Engineer: A glutamate followed by two prolines stands out in a loop of this site. The target is a tail specific protease domain-containing protein from Glycomyces, possibly just one domain, and the binder is a nanobody.

Target sequence: MAETEDQLLGEFQRGPAIFTVFQTAKDPNVIRVDCRDNGGGPNPAATFLEGIGEPPYWHGAWNRDRWCPWIVAETRKVVKKPH

Starting nanobody: QVQLQESGGGLVQAGGSLRLSCAASGSTSGLGRYGWYRQAPGKQRELVAVIFGGETYYADSVKGRFTISRDNAKNTVYLQMDSLRPEDTAVYYCNARDKEDPFDHYWGQGTQVTVSS

This is the structural model for those sequences.
């Protein structure tokens, strides 16, 4: 029986940090990005809504720096790929 | 608990203007992201405008014609719609989301906008 879990869409990496992109099962219009590295994780980094260019919600330590345009760009590349 | 009430819809001729209002009541202190959506008969609901973090964002089809704004003191979000076209005819819905939890969100009941040629 298939479970209703978030769907892995892809990953991207910078140095030791791996960002994993999911489409949430709770709401298919919501994209969750977690981050893990050598020291820990996965922990939430960002939550995107399917939208019109607005920034995502940033979580935890990521929120301290306003936003990280690189993470936004890489996440959008992952979301656009066929799945 | 949050309740959203839209108003300001109606019938207007092409080229005209309307201002929609969305009044939020209840436990509104946690809200931080507001949007206007619209749904024409037989079509999927589409996002029109968002105000989040003090910045505004618009669908390409309405840029330059629609303006979203918020009055924090009144807990009210507005959509100023100028240069209206028949294709803007739809039920317009207000959406409000928690500033930290995107799954905590609320919808209004909608207000009809009809643009006649």
């Amino acid at each position: 029986m298939a479970e209703t879990e978030d769907q892995l869409l892809g990953e991207f990496q910078r140095g030791p940090a791996i960002f994993t992109v999911f489409q949430t099962a709770k709401d298919p219009n919501v994209i969750r990005v977690d981050c893990r590295d050598n020291g820990g994780g996965p922990n939430p980094a960002a939550t995107f809504l399917e939208g019109i260019g607005e920034p995502p919600y940033w979580h935890g330590a990521w929120n301290r720096d306003r936003w990280c345009p690189w993470i936004v760009a890489e996440t959008r590349k992952v979301v656009k790929k066929p799945h | 608990q949050v309740q959203l009430q839209e108003s300001g819809g109606g019938l207007v001729q092409a080229g005209g203007s309307l201002r929609l209002s969305c009044a939020a009541s209840g436990s509104t202190s946690g809200l931080g992201r507001y949007g206007w959506y619209r749904q024409a008969p037989g079509k999927q609901r589409e996002l029109v405008a968002v105000i989040f973090g003090g910045e505004t964002y618009y669908a390409d089809s309405v840029k330059g014609r629609f303006t979203i704004s918020r009055d924090n003191a009144k807990n009210t979000v507005y959509l100023q719609m100028d240069s209206l076209r028949p294709e803007d005819t739809a039920v317009y819905y207000c959406n409000a989301r928690d500033k930290e939890d995107p799954f905590d969100h609320y919808w209004g009941q909608g207000t009809q906008v009809t643009v006649s040629s």

Analyst: That glutamate is target E54, beside a strand surface carrying L49 and Y57. Numbering is sequential along each chain, not an antibody scheme. All structures and binding effects here come from prediction, not laboratory measurement.

Engineer: Binder Y58 in CDR2 has no steady contact, while P102 in CDR3 rests on target T47 and Y57. Do Y58->R and P102->L raise binding?

Analyst: They don't; they lower predicted binding. No reliable pose emerges. Leucine may fit poorly where the compact proline sat, but either mutation could be responsible.

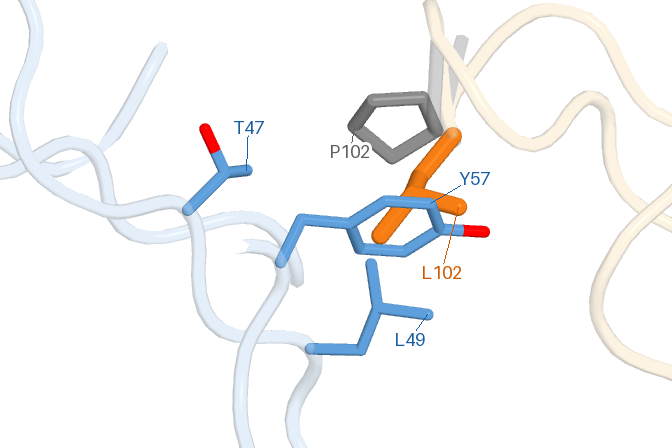
P102->L overlaid on the earlier pose near target T47, L49 and Y57, with old side chain gray, new orange and target blue. These views use one predicted model apiece and draw its polar contacts as dashes; only those that persist from model to model count as bonds in the text.

Engineer: R33 in CDR1 forms a salt bridge with target E54 and lies against L49 and Y57; R97 in CDR3 also meets L49. What do R33->M and R97->S do?

Analyst: They impair predicted binding, and the placement becomes uncertain. Losing a charge pair and some cover over target L49 could both matter.

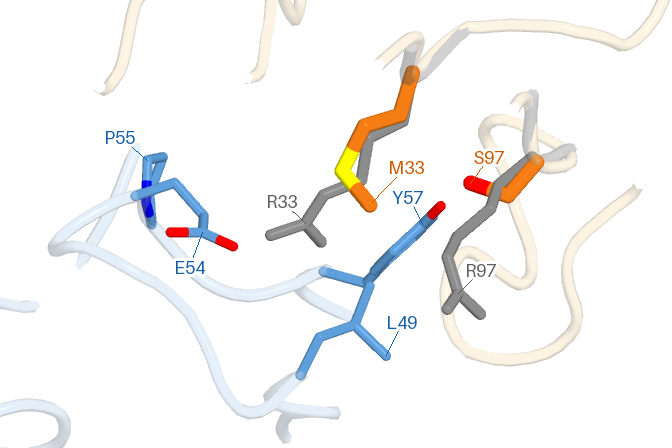
R33->M and R97->S overlaid on the earlier pose near target L49, E54 and Y57.

Engineer: F52 in CDR2 leans on target Y57, and E100 in CDR3 grazes Y57 and H59. With F52->R and E100->Y, would the nanobody hold more firmly?

Analyst: Yes, more firmly in the prediction, and both carry forward. R52 keeps the contact with target Y57, pairs with E54 and hydrogen-bonds to the backbone of P55 and P56. Binder V50 picks up target I52, while Y100 only brushes target Y57. Arginine plausibly suits the loop's acid and carbonyl oxygens, though the mutations are not separated here.

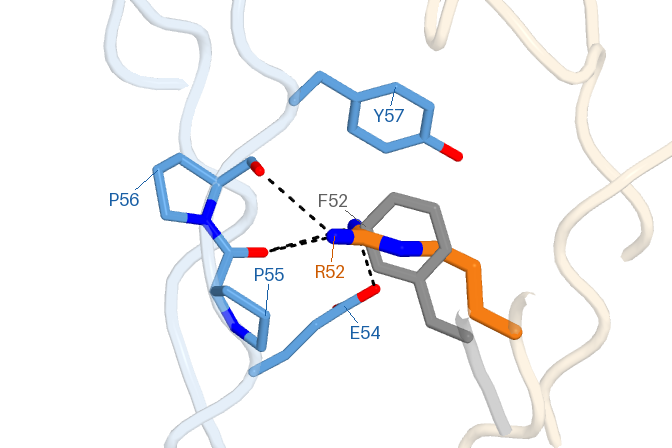
F52->R beside target E54, P55, P56 and Y57.

Engineer: Binder Y57 in CDR2 covers target I52 through P55, and Y58 now skims I52. Do Y57->P and Y58->K improve binding?

Analyst: No, predicted binding falls sharply, with no dependable pose. Proline removes a broad side chain and may distort the backbone; lysine's share is unknown.

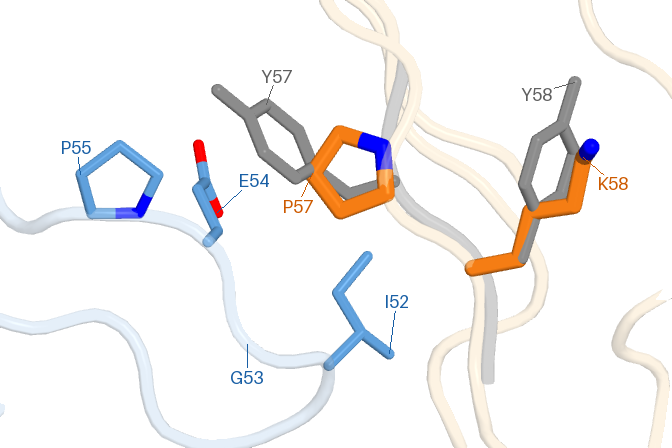
Y57->P and Y58->K overlaid on the earlier pose near target I52 through P55.

Engineer: What about Y57->L at that same loop contact, with F103->I in CDR3, where phenylalanine touches target K26 and V30?

Analyst: They enhance predicted binding and join the best design so far. L57 touches only target E54, while I103 reaches T24, K26 and V30. Binder D101 and D104 gain salt bridges to target R32 and K26 respectively, and H105 meets D27, although binder R33 leaves target Y57. Smaller side chains may let CDR3 settle closer.

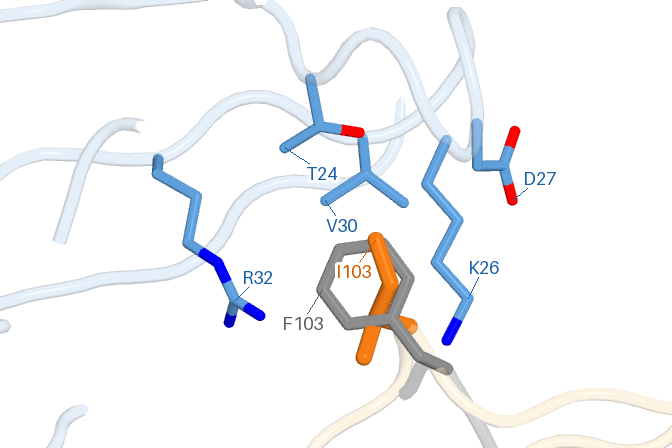
F103->I among target T24, K26, D27, V30 and R32.

Engineer: R52 binds the target's E54 loop, and I103 sits on T24, K26 and V30. Would R52->F with I103->F grip more tightly?

Analyst: No, far less tightly by prediction, and no clear pose survives. Phenylalanine cannot supply arginine's polar bonds, and a ring at 103 may crowd the present arrangement.

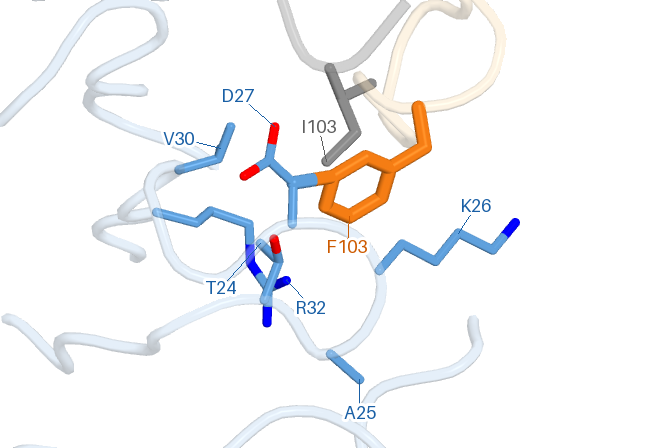
I103->F near target T24, K26, V30 and R32.

Engineer: P102 now nestles against target T47, L49 and Y57. Does P102->W raise binding?

Analyst: It doesn't; computed binding drops steeply and the pose is unresolved. Tryptophan is probably too bulky, or the loop needs proline's rigidity. Both readings also fit the leucine mutant.

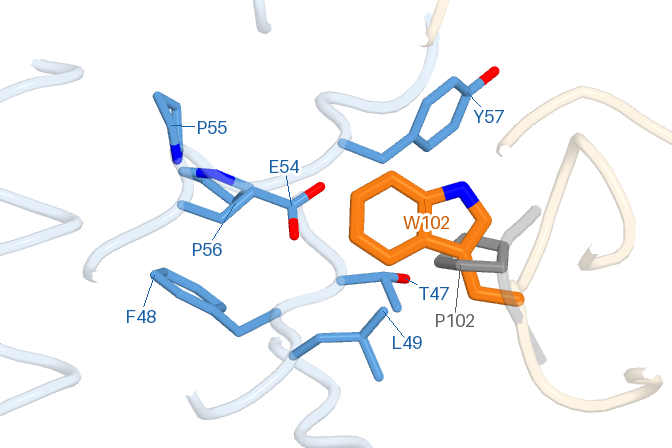
P102->W near target T47, L49 and Y57.

Engineer: D104 in CDR3 has that salt bridge to target K26. What does D104->Y do?

Analyst: It enhances predicted binding and is kept. Y104 hardly reaches target K26, so the contacts don't explain the gain. That salt bridge appears dispensable.

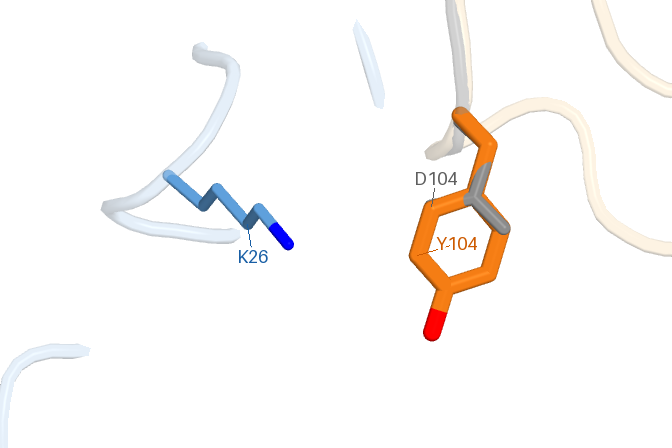
D104->Y beside target K26.

Engineer: R52 pairs with target E54, and D101 with target R32. Would R52->F and D101->N give a firmer hold?

Analyst: No, a much weaker one is predicted, without a trustworthy pose. Both charge pairs are removed together, so their costs cannot be told apart.

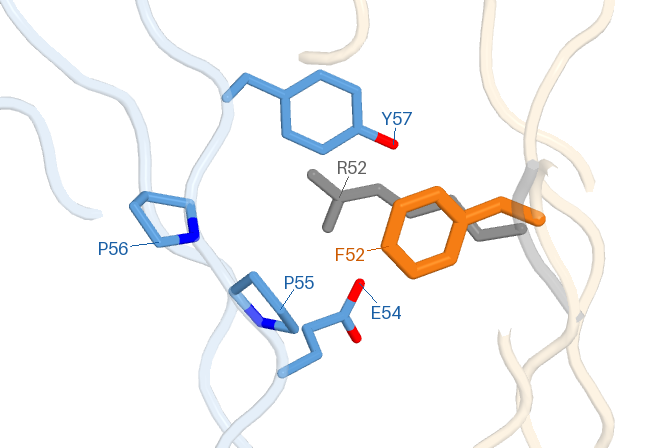
R52->F overlaid on the earlier pose near target E54 through Y57.

Engineer: Does R52->F alone, replacing the side chain that spans target E54 through Y57, increase binding?

Analyst: It doesn't; predicted binding plunges and the nanobody has no settled position. This isolates R52, whose salt bridge and backbone hydrogen bonds likely anchor the design. The starting nanobody had a pose with F52, so the dependence seems tied to the other mutations.

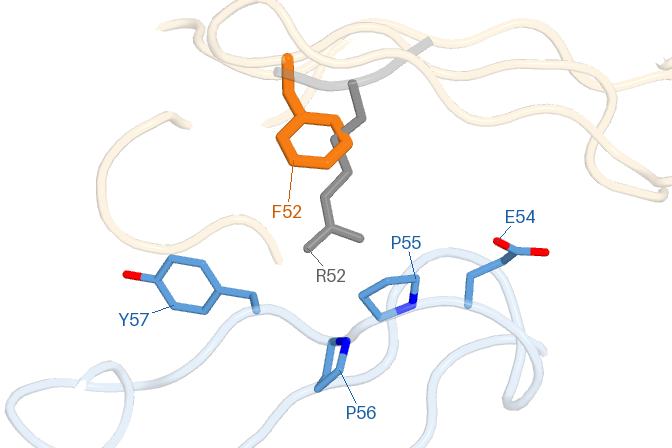
R52->F beside target E54 through Y57.

Engineer: What do R52->H and D101->Y do, at the partners of target E54 and R32?

Analyst: They severely impair predicted binding, leaving no credible pose. Histidine is shorter than arginine and mostly neutral, and tyrosine lacks aspartate's charge, so probably neither salt bridge is replaced.

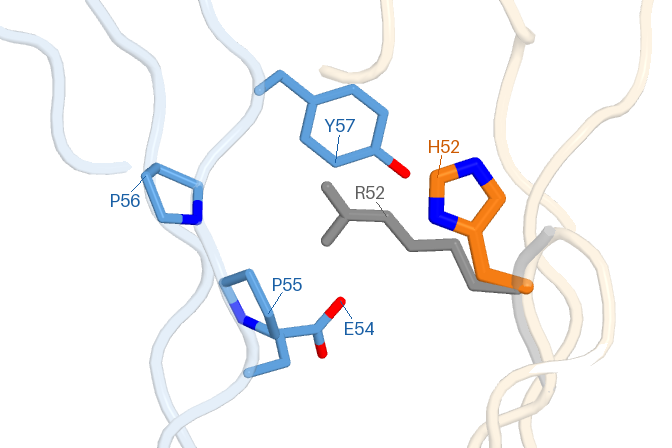
R52->H overlaid on the earlier pose near target E54 through Y57.

Engineer: Y58 grazes target I52, and D98 in CDR3 grazes target Y57. Would Y58->D with D98->L hold more firmly?

Analyst: No, less firmly in the model. D58 still skims target I52, and L98 has no lasting contact. Binder Y104 settles on target K26, while H105 loses its packing against D27. These small shifts offer no clear cause.

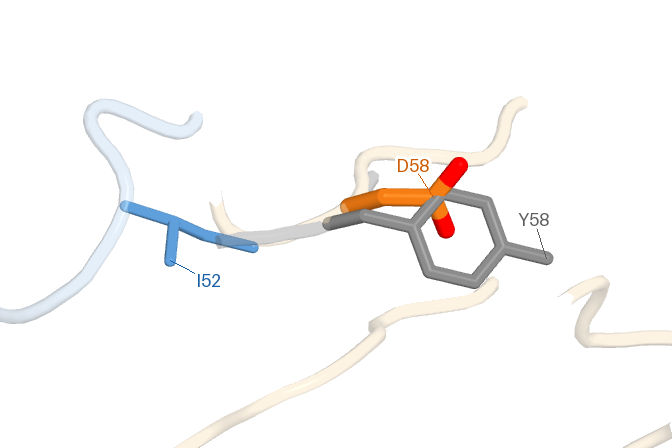
Y58->D beside target I52.

Engineer: R97 now pairs with target D27 as well as touching L49, and I103 lies on T24, K26 and V30. Do R97->S and I103->K strengthen binding?

Analyst: They don't; they greatly reduce predicted binding, and the pose is uncertain. Serine gives up the salt bridge, and lysine puts positive charge near target K26 and R32. Either could account for it.

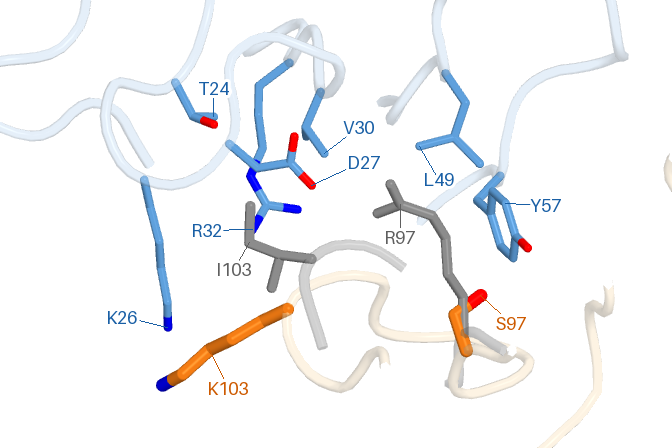
R97->S and I103->K overlaid on the earlier pose near target K26, D27, V30, R32 and L49.

Engineer: L31 in CDR1 makes no steady contact, and H105 in CDR3 touches and hydrogen-bonds to target D27. What is the effect of L31->I and H105->N?

Analyst: Predicted binding improves, and both are retained. I31 still has no stable contact and N105 only brushes target D27, so the interface does not show why.

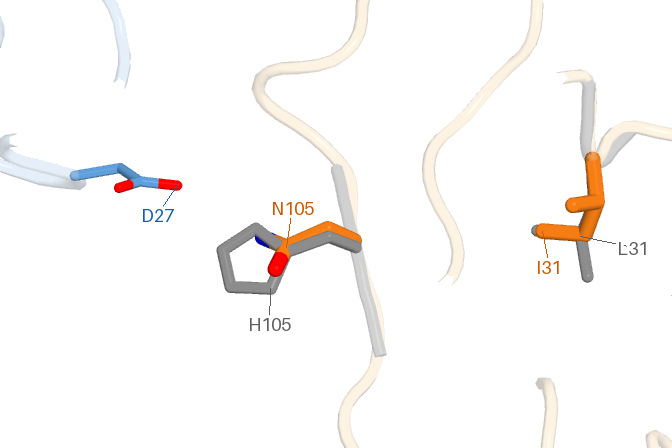
H105->N and L31->I, with target D27.

Engineer: R52 holds the target's E54 loop, and Y104 just reaches K26. Would R52->F with Y104->D bind more firmly?

Analyst: No, much less firmly as modelled, with no convincing pose. Restoring aspartate does not offset the phenylalanine, consistent with a continued need for R52.

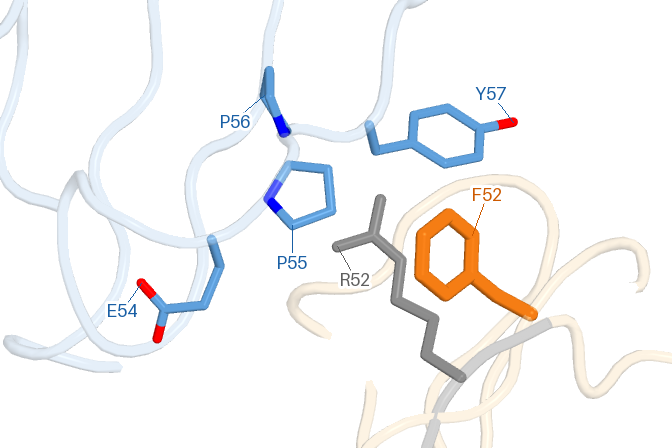
R52->F beside target E54 through Y57.

Engineer: D101 forms its salt bridge with target R32. Does D101->P raise binding?

Analyst: It doesn't; predicted binding falls heavily and no pose stands out. The lost charge may be the cause, but a second proline next to P102 could also deform CDR3.

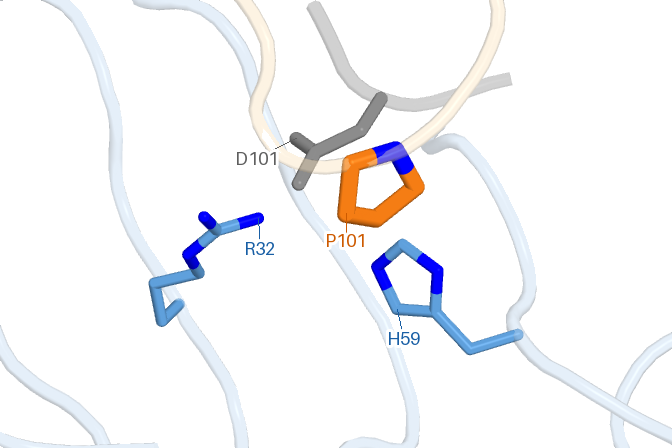
D101->P overlaid on the earlier pose near target R32 and H59.

Engineer: I103 contacts target T24, K26, V30 and R32, while N105 skims D27. What do I103->L and N105->Q do?

Analyst: They impair predicted binding. Q105 gains a hydrogen bond to target D27, but L103 keeps only K26 and V30, and binder R33 packs less against target E54. Isoleucine's branching may fit better, though glutamine could contribute.

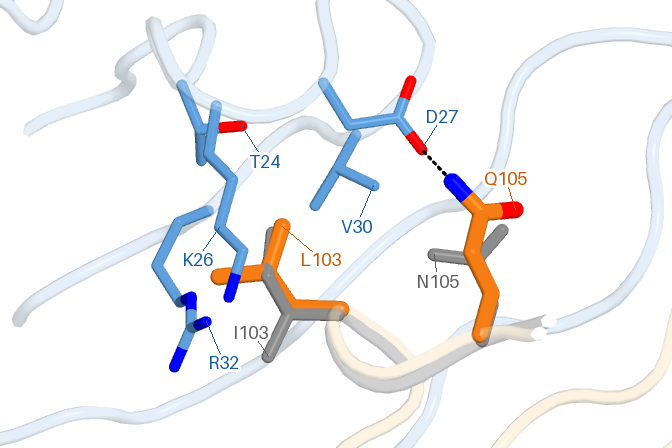
I103->L and N105->Q near target T24, K26, D27, V30 and R32.

Engineer: Which design is best overall?

Analyst: The one carrying L31->I, F52->R, Y57->L, E100->Y, F103->I, D104->Y and H105->N. It is predicted to bind far better than the start, with moderate confidence in its interface.

Final nanobody: QVQLQESGGGLVQAGGSLRLSCAASGSTSGIGRYGWYRQAPGKQRELVAVIRGGETLYADSVKGRFTISRDNAKNTVYLQMDSLRPEDTAVYYCNARDKYDPIYNYWGQGTQVTVSS

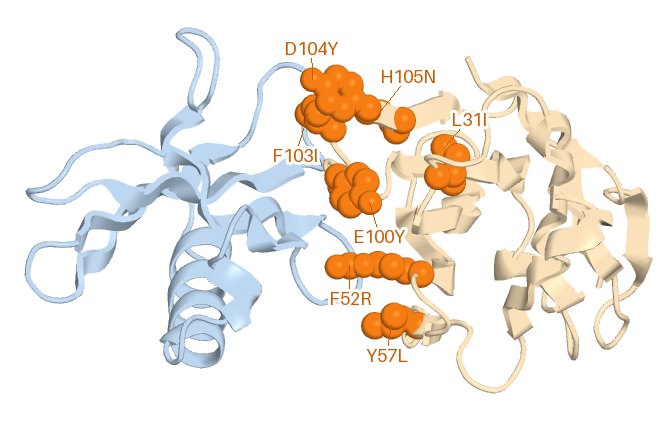
The final complex, target pale blue and binder pale orange, with side chains that differ from the start as orange spheres.

Engineer: What does this target want from a binder?

Analyst: The predictions favor charged partners around a nonpolar center. Most clearly, they favor arginine at binder 52 for target E54 and the backbone of P55 and P56. Binder R33 also pairs with E54, R97 with D27, and D101 with R32, though the individual value of these pairs is less certain.

For packing, they favor compact P102 on target T47, L49 and Y57, and branched I103 on T24, K26, V30 and R32. Binder L47 and V50 cover target I52, and L57 rests on E54.

They disfavor phenylalanine at binder 52, tryptophan at 102 and proline at 101. Paired mutations also caution against proline at 57, lysine at 103, and removing the arginines at 33 and 97. Polar bonds from binder 104 and 105 appear optional.